The binder covers an exposed strand edge, the loop that follows it and the flanking helices of a helicase-related protein from Ligilactobacillus salivarius.

Target sequence: MKYLVSEERVKYVVEQSKYYGYDGDVLHGLVFVSRKEEADEIAKLLTKNGYPSQMLSGEDSQEQREQAIEKLKDGELTYLVTVDIFNEGIDIPFINQVIMMRKTESVIVFVQQLGRGLRKA

Starting minibinder, 82 residues: EKKRKIQIILVLEDPMIIIRIKREIKNGEIELYIKAKLYIFNKKKEKESRKLYKKIMELVKKEFSKDAKIVSFEPSKEFEYI

Computed backbone of the complex, before any changes:
């Protein structure tokens, strides 16, 4: 696996987010990735690039998750990075950006799932 | 409640494709503004990557138009080497 490819991916995410990526005054974002190990790496890379970020996973307690969401709300964190999709964060009213990171070869099923999610408010 | 505007960014890996979707709710109707770009790490895979990019963007247009209005659809025909 190419580490450079992951870092390049984060750089382009950051550029796209900064220039085109959200509605409102302050960025409050979620990043969905497919694997826990990837989530930790992406959170560290986002932080390195000036966007304080933290991973959330199924191993975190409810209290830890609530604390992370409060940090996101108050601006201490710019992104939360999690493995779950459409399960938790999409209904948080202050979120104004969602980034979904997937392998291109698996996108056909994912696009169908996302299309259904876009149909419902 | 419900968000009227949200930006969704799909970051696809190998080949890298970035798809940006602005979703707005206007008069009860979901409106989408879609842009995309292909990024190529391996010049030897350019032709294959372009074919896959085209297939994916056709799928995106087909699937998202089922219950939403695609107001703009701008998959870039230019690609960037990285």
């Amino acid at each position: 696996m190419k580490y450079l490819v992951s870092e390049e991916r984060v750089k382009y995410v950051v550029e796209q987010s900064k220039y085109y990526g959200y509605d409102g005054d302050v960025l409050h974002g979620l990043v969905f990735v497919s694997r826990k190990e990837e989530a930790d790496e992406i959170a560290k890379l986002l932080t390195k690039n000036g966007y304080p970020s933290q991973m959330l996973s199924g191993e975190d307690s409810q209290e830890q998750r609530e604390q992370a969401i409060e940090k996101l709300k108050d601006g201490e964190l710019t992104y939360l990075v999690t493995v779950d999709i459409f399960n938790e964060g999409i209904d948080i009213p202050f979120i104004n950006q969602v980034i979904m990171m997937r392998k291109t070869e698996s996108v056909i099923v994912f696009v169908q799932q996302l299309g259904r999610g876009l149909r419902k408010a | 409640e419900k968000k009227r505007k949200i930006q969704i960014i799909l970051v696809l890996e190998d080949p890298m494709i970035i798809i940006r979707i602005k979703r707005e709710i206007k008069n009860g109707e979901i409106e989408l503004y879609i842009k995309a770009k292909l990024y190529i790490f391996n010049k030897k895979k350019e032709k294959e990557s372009r074919k896959l990019y085209k297939k994916i963007m056709e799928l995106v247009k087909k699937e998202f138009s089922k219950d939403a209005k695609i107001v703009s659809f701008e998959p870039s025909k230019e690609f960037e080497y990285i």

The binder's first strand pairs with that edge, while its other strands and its helix lie against the target's helices. Every structure and binding effect described here is computed rather than measured. Each variant is built on the baseline, the best design so far.

## Variant 1

Introducing L32W/E63F is predicted to lower binding. Binder Trp32 still meets target Leu118, and binder Phe63 still meets target Val111 and Gln112. The rings add bulk without finding new partners, and neither is kept.

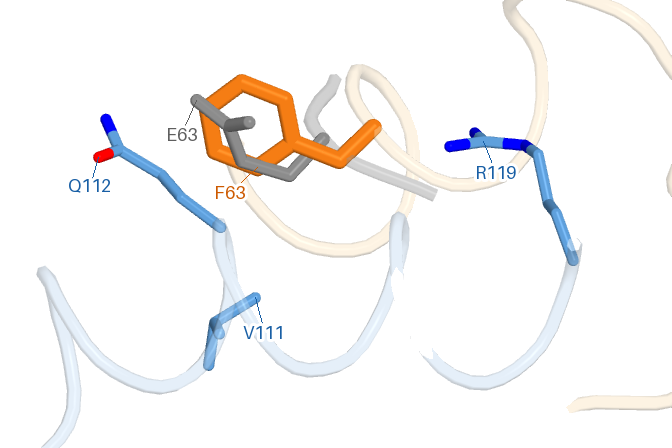
E63F beside target Val111, Gln112 and Arg119, with the old side chain gray, the new one orange and target residues blue. Dashes in these pictures mark polar contacts in a single prediction; the text counts only contacts that most of the models share.

## Variant 2

The predicted effect of L12R/E13N is a reduction in binding. Arginine gives up binder Leu12's hydrophobic contact with target Val107. Asparagine loses binder Glu13's salt bridge to target Arg9 and its backbone bonds to Arg102 and Thr104. The pose shifts, suggesting that this region anchors the binder. The baseline stands.

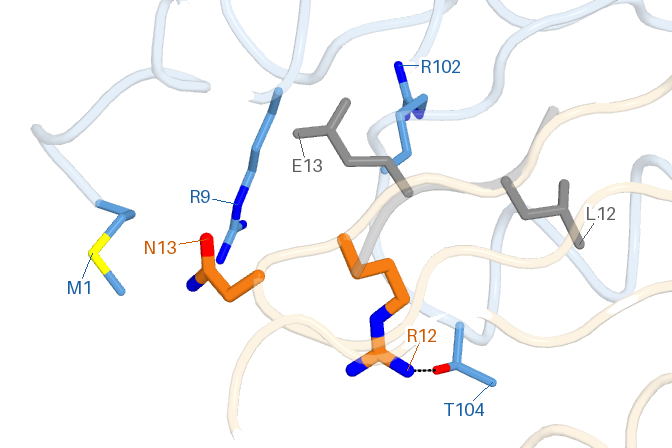
L12R/E13N near target Arg9, Arg102 and Thr104, with the old binder laid onto the new pose.

## Variant 3

With K5M/D67A, binding is expected to get neither stronger nor weaker. Methionine still touches target Asp23. Alanine removes a salt bridge to target Arg119, which appears dispensable here. Neither mutation is kept.

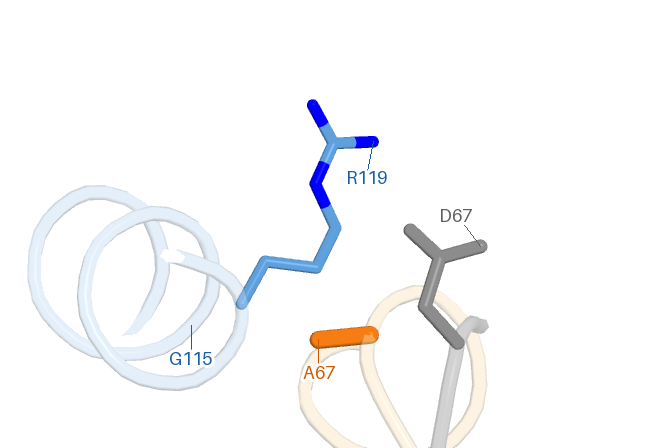
D67A beside target Gly115 and Arg119.

## Variant 4

E13D/E58R outperforms the baseline in predicted binding. The shorter aspartate gives up the salt bridge to target Arg9, but escapes the like charge of target Glu38 and hydrogen-bonds to both backbone and side chain of target Thr104. Binder Arg58 makes no lasting target contact, so aspartate is the likelier cause, though it is not tested alone. Both carry forward.

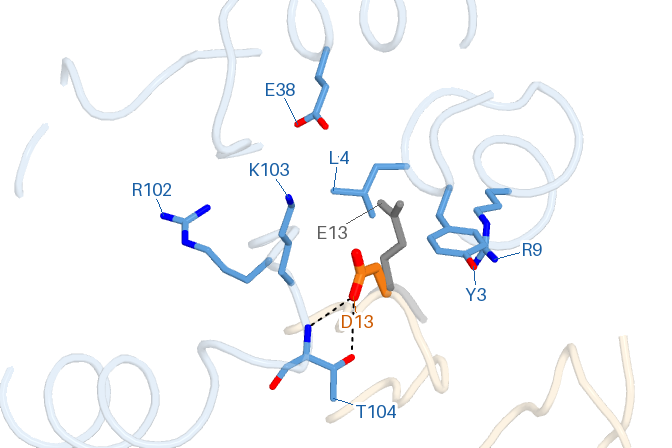
E13D among target Arg9, Glu38, Lys103 and Thr104.

## Variant 5

With I6L/F64L included, modelled binding tracks the baseline closely. Binder Leu6 stays against target Asn96. On the binder's helix, Leu64 holds target Val111 and Leu114 but falls short of Gly115 and Leu118, so the ring seems unnecessary. The baseline is unchanged.

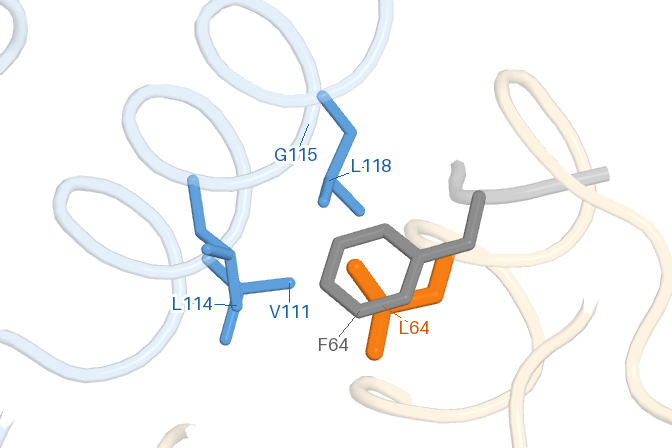
F64L facing target Val111, Leu114, Gly115 and Leu118.

## Variant 6

The L10I/L59I variant is predicted to bind about as strongly as the baseline. Binder Ile10 keeps target Phe110 and trades Met100 for Leu114, while binder Ile59 loses target Val111. Both remain hydrophobic, which may explain the tolerance. Neither is kept.

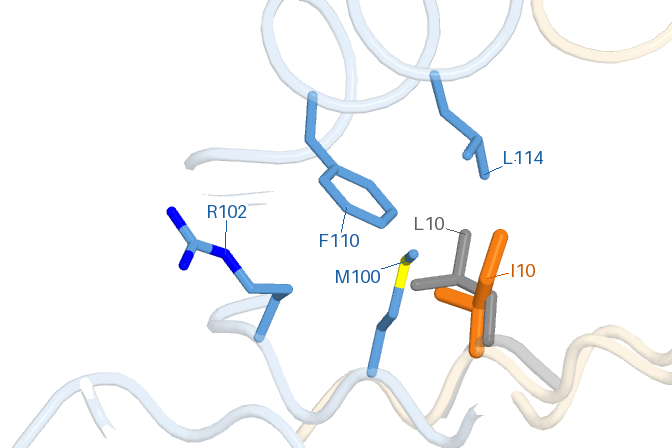
L10I near target Met100, Phe110 and Leu114.

## Variant 7

Introducing K5R/I8F raises predicted binding. Where lysine only touched target Asp23, binder Arg5 adds a salt bridge and backbone hydrogen bonds. On the pairing strand, binder Phe8 keeps target Met100 and Leu118 and also reaches Val98 and Leu114, apparently filling this hydrophobic patch better. Either may account for the gain, and both join the baseline.

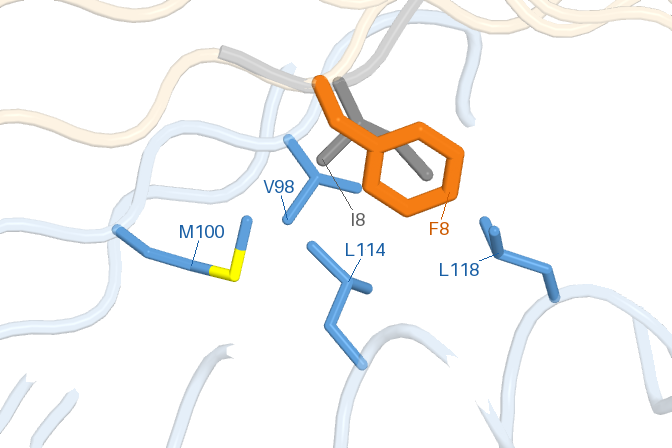
I8F among target Val98, Met100, Leu114 and Leu118.

## Variant 8

The computed effect of L12F/D13E is a large reduction in binding. Glutamate regains the salt bridge to target Arg9, but returns near Glu38 and loses aspartate's side-chain bonds to Thr104. Binder Phe12 also leaves that threonine, as do the backbones of binder Asp14 and Pro15. The loop appears unseated, and the variant is dropped.

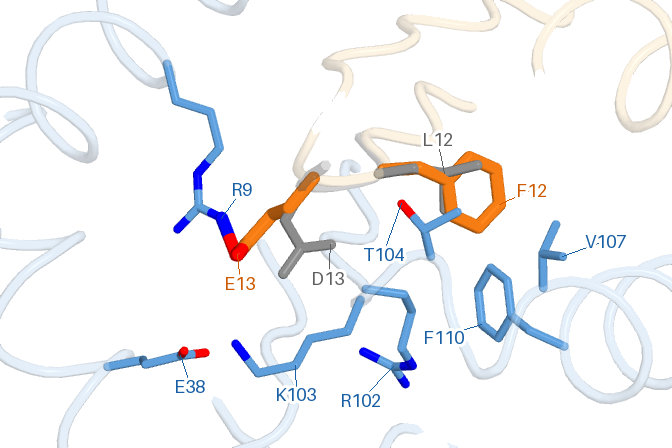
L12F/D13E near target Arg9, Glu38, Thr104 and Phe110.

## Variant 9

With I30W/K35R, binding is expected to weaken. These third-strand positions keep their respective target partners, Arg119 and Tyr20. Binder Leu32 loses target Leu118, but the contacts offer no clear explanation. Neither mutation is kept.

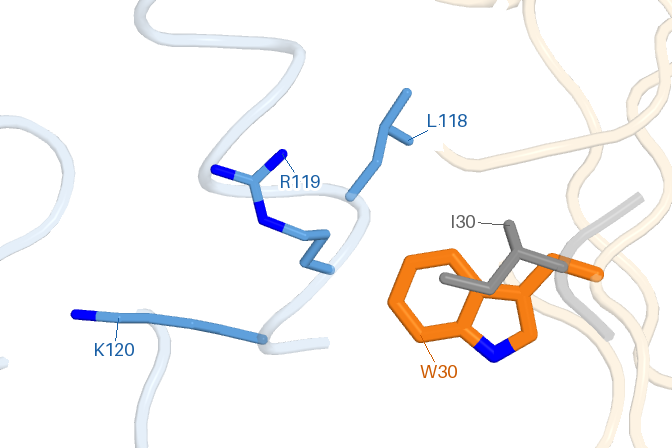
I30W beside target Leu118, Arg119 and Lys120.

## Variant 10

R5I/D13L/E63D falls far below the baseline in predicted binding. The hydrophobic replacements cannot reproduce arginine's salt bridge to target Asp23 or aspartate's hydrogen bonds to target Thr104. A new salt bridge from binder Asp63 to target Arg119 apparently fails to compensate. The baseline stands.

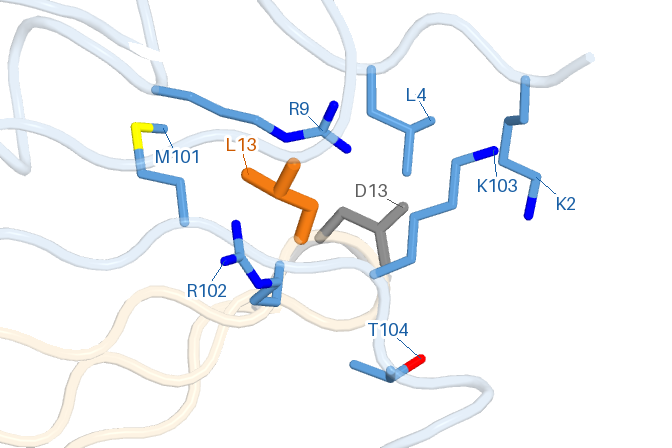
D13L near target Leu4, Arg9, Arg102 and Thr104.

## Variant 11

With R5K/D13E included, the binder is predicted to underperform the baseline. Both charges are conserved, yet lysine loses the salt bridge to target Asp23 and glutamate the side-chain bonds to target Thor104. Length and shape seem to matter beyond charge. Neither is kept.

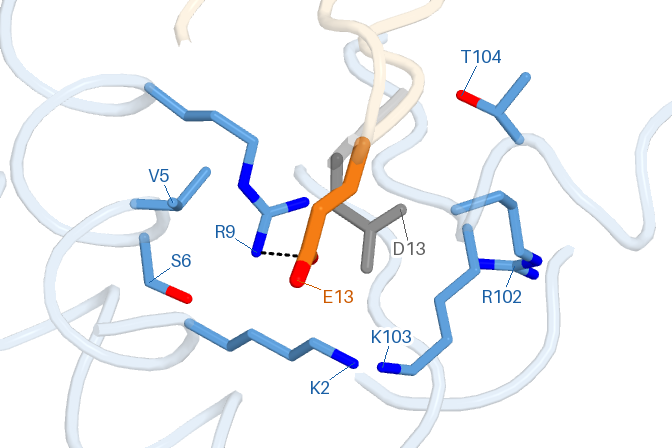
D13E near target Arg9, Arg102 and Thr104.

## Variant 12

The Q7N/D13Q variant is modelled to bind far less strongly than the baseline. Backbone pairing survives at both positions. However, the shorter binder Asn7 bonds to target Gly21 instead of Gln97, and binder Gln13 lacks aspartate's side-chain bonds to target Thr104, a plausible source of the loss. The variant is dropped.

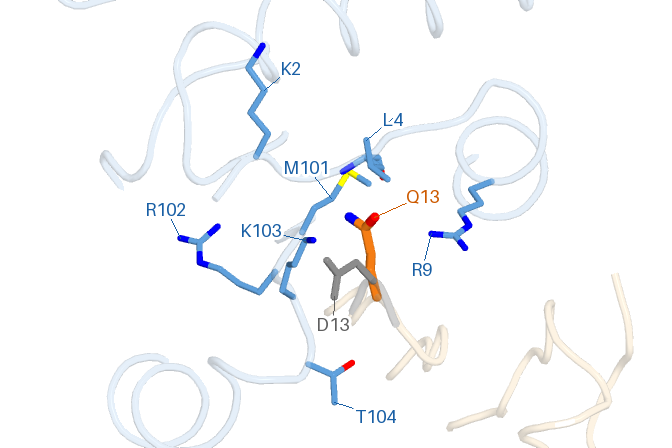
D13Q beside target Arg102, Lys103 and Thr104.

## Variant 13

Introducing R5G/M16I/E80Q lowers predicted binding. Glycine, having no side chain, all but releases target Asp23. Binder Ile16 trades target Arg9 for Leu4, and binder Gln80 loses a hydrogen bond to target Tyr12. Any of these could contribute, and none is kept.

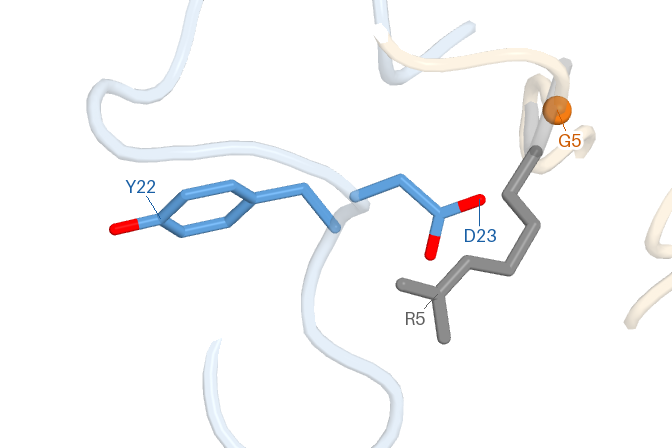
R5G beside target Tyr22 and Asp23.

## Variant 14

The predicted effect of R20K/L59F/V60L is reduced binding. Lysine keeps arginine's hydrogen bond to target Gln16 but loses contact with Tyr19. On the binder's helix, Phe59 finds no new partner and Leu60 only grazes target Val111, so the extra bulk seems unhelpful. The baseline stands.

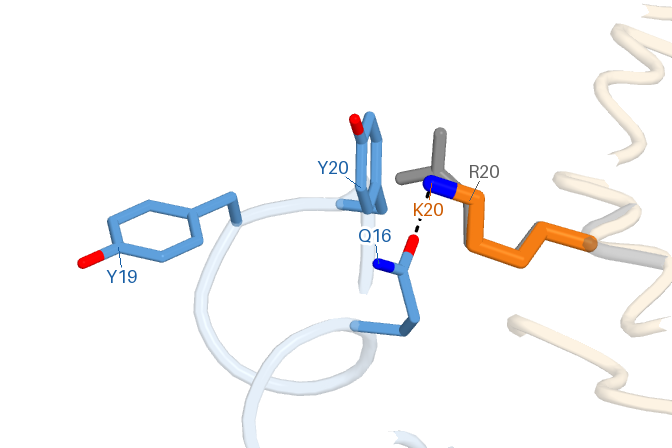
R20K near target Gln16, Tyr19 and Tyr20.

## Variant 15

With I6Y/L32N/K35R, binding is expected to get weaker. Binder Tyr6 rests on target Asn96, but polar Asn32 leaves target Leu118, and binder Arg35 leaves target Tyr20. The lost packing probably outweighs the gain, and the variant is dropped.

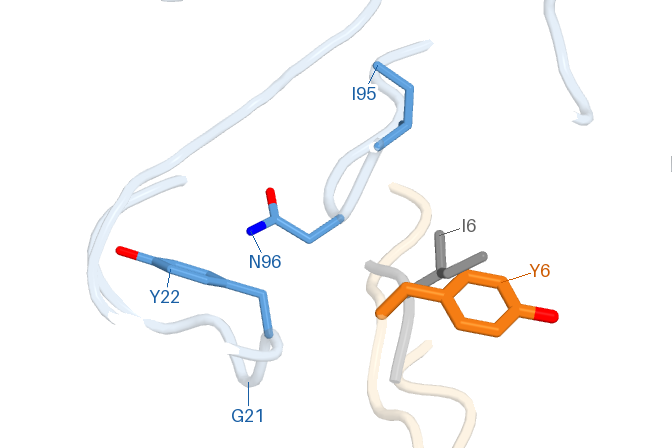
I6Y near target Ile95 and Asn96.

## Variant 16

I9F/F64H roughly matches the baseline in predicted binding. Binder Phe9 extends onto target Val13, Gln16 and Tyr20, whereas binder His64 retains only target Val111. The changes may offset each other, or each may matter little. Neither is kept.

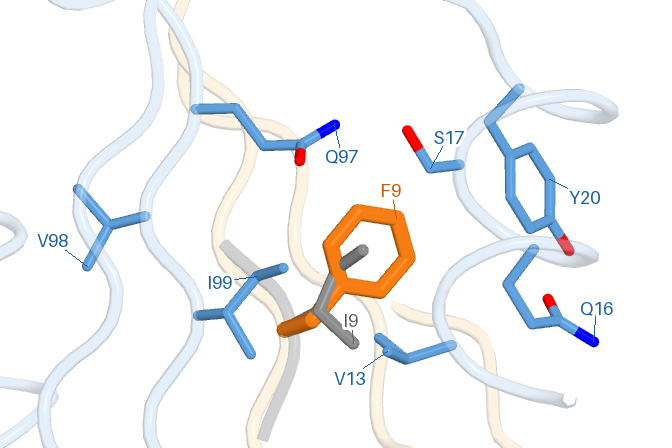
I9F among target Val13, Gln16, Tyr20 and Ile99.

## Variant 17

With I9T/I30L included, modelled binding falls far short of the baseline. Threonine hydrogen-bonds to target Ser17 but surrenders isoleucine's packing against Gln97 and Ile99, probably a poor exchange at the heart of the interface. Binder residue 30 also moves from target Arg119 to Leu118 and may share the blame. The baseline stands.

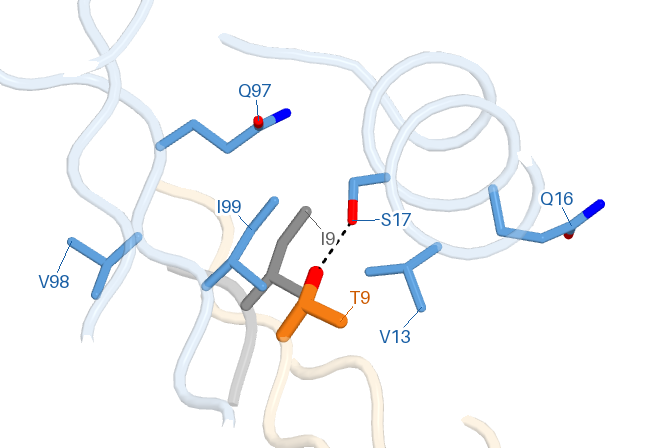
I9T among target Ser17, Gln97 and Ile99.

## Variant 18

The L32V/E63S/F64L variant is predicted to bind more strongly than the baseline. All three side chains shrink: valine keeps target Leu118, serine keeps target Val111, and leucine keeps target Val111 and Leu114. Binder Ile30 now reaches target Leu118, and binder Asp67 reaches target Gly115. Smaller residues may let the surfaces settle together, although binder Leu59 and Val60 lose target Val111. All three mutations carry forward.

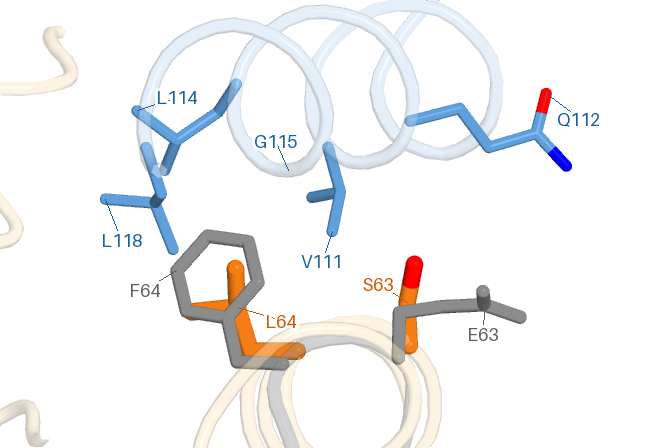
E63S/F64L facing target Val111, Gln112, Leu114 and Leu118.

## What the target wants

The best design combines K5R/I8F/E13D/L32V/E58R/E63S/F64L and is predicted to bind far better than the start, with a confidently modelled interface.

Final sequence: EKKRRIQFILVLDDPMIIIRIKREIKNGEIEVYIKAKLYIFNKKKEKESRKLYKKIMRLVKKSLSKDAKIVSFEPSKEFEYI

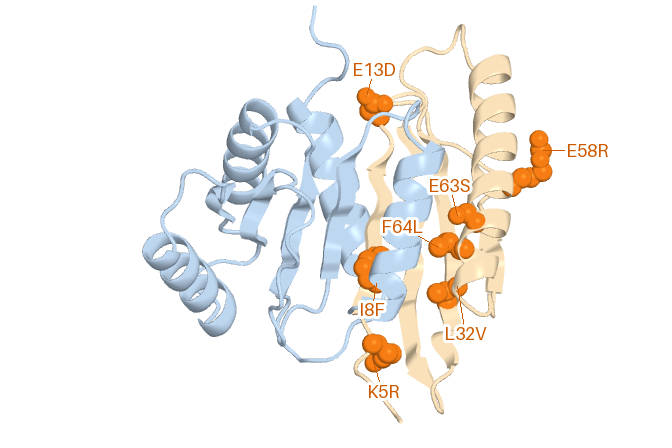
The final complex, with the target pale blue, the binder pale orange and side chains that differ from the start as orange spheres.

The predictions favor a binder strand, residues 7 to 11, paired with the target backbone from Asn96 to Arg102. Its hydrophobic side chains serve both faces: binder Phe8 meets target Val98, Leu114 and Leu118, while binder Ile9 covers target Ile99. Polar anchors hold the ends, with binder Arg5 on target Asp23 and binder Asp13 on target Thr104. Against the target helix bearing Val111 and Leu118, modest side chains at binder positions 32, 63 and 64 are favored as a set.

The predictions argue against replacing binder Asp13, even with glutamate, or giving up Arg5. They also disfavor polar residues at binder positions 9 and 32, and tryptophan at 30 or 32. Because every variant combines mutations, these single-position preferences remain inferences.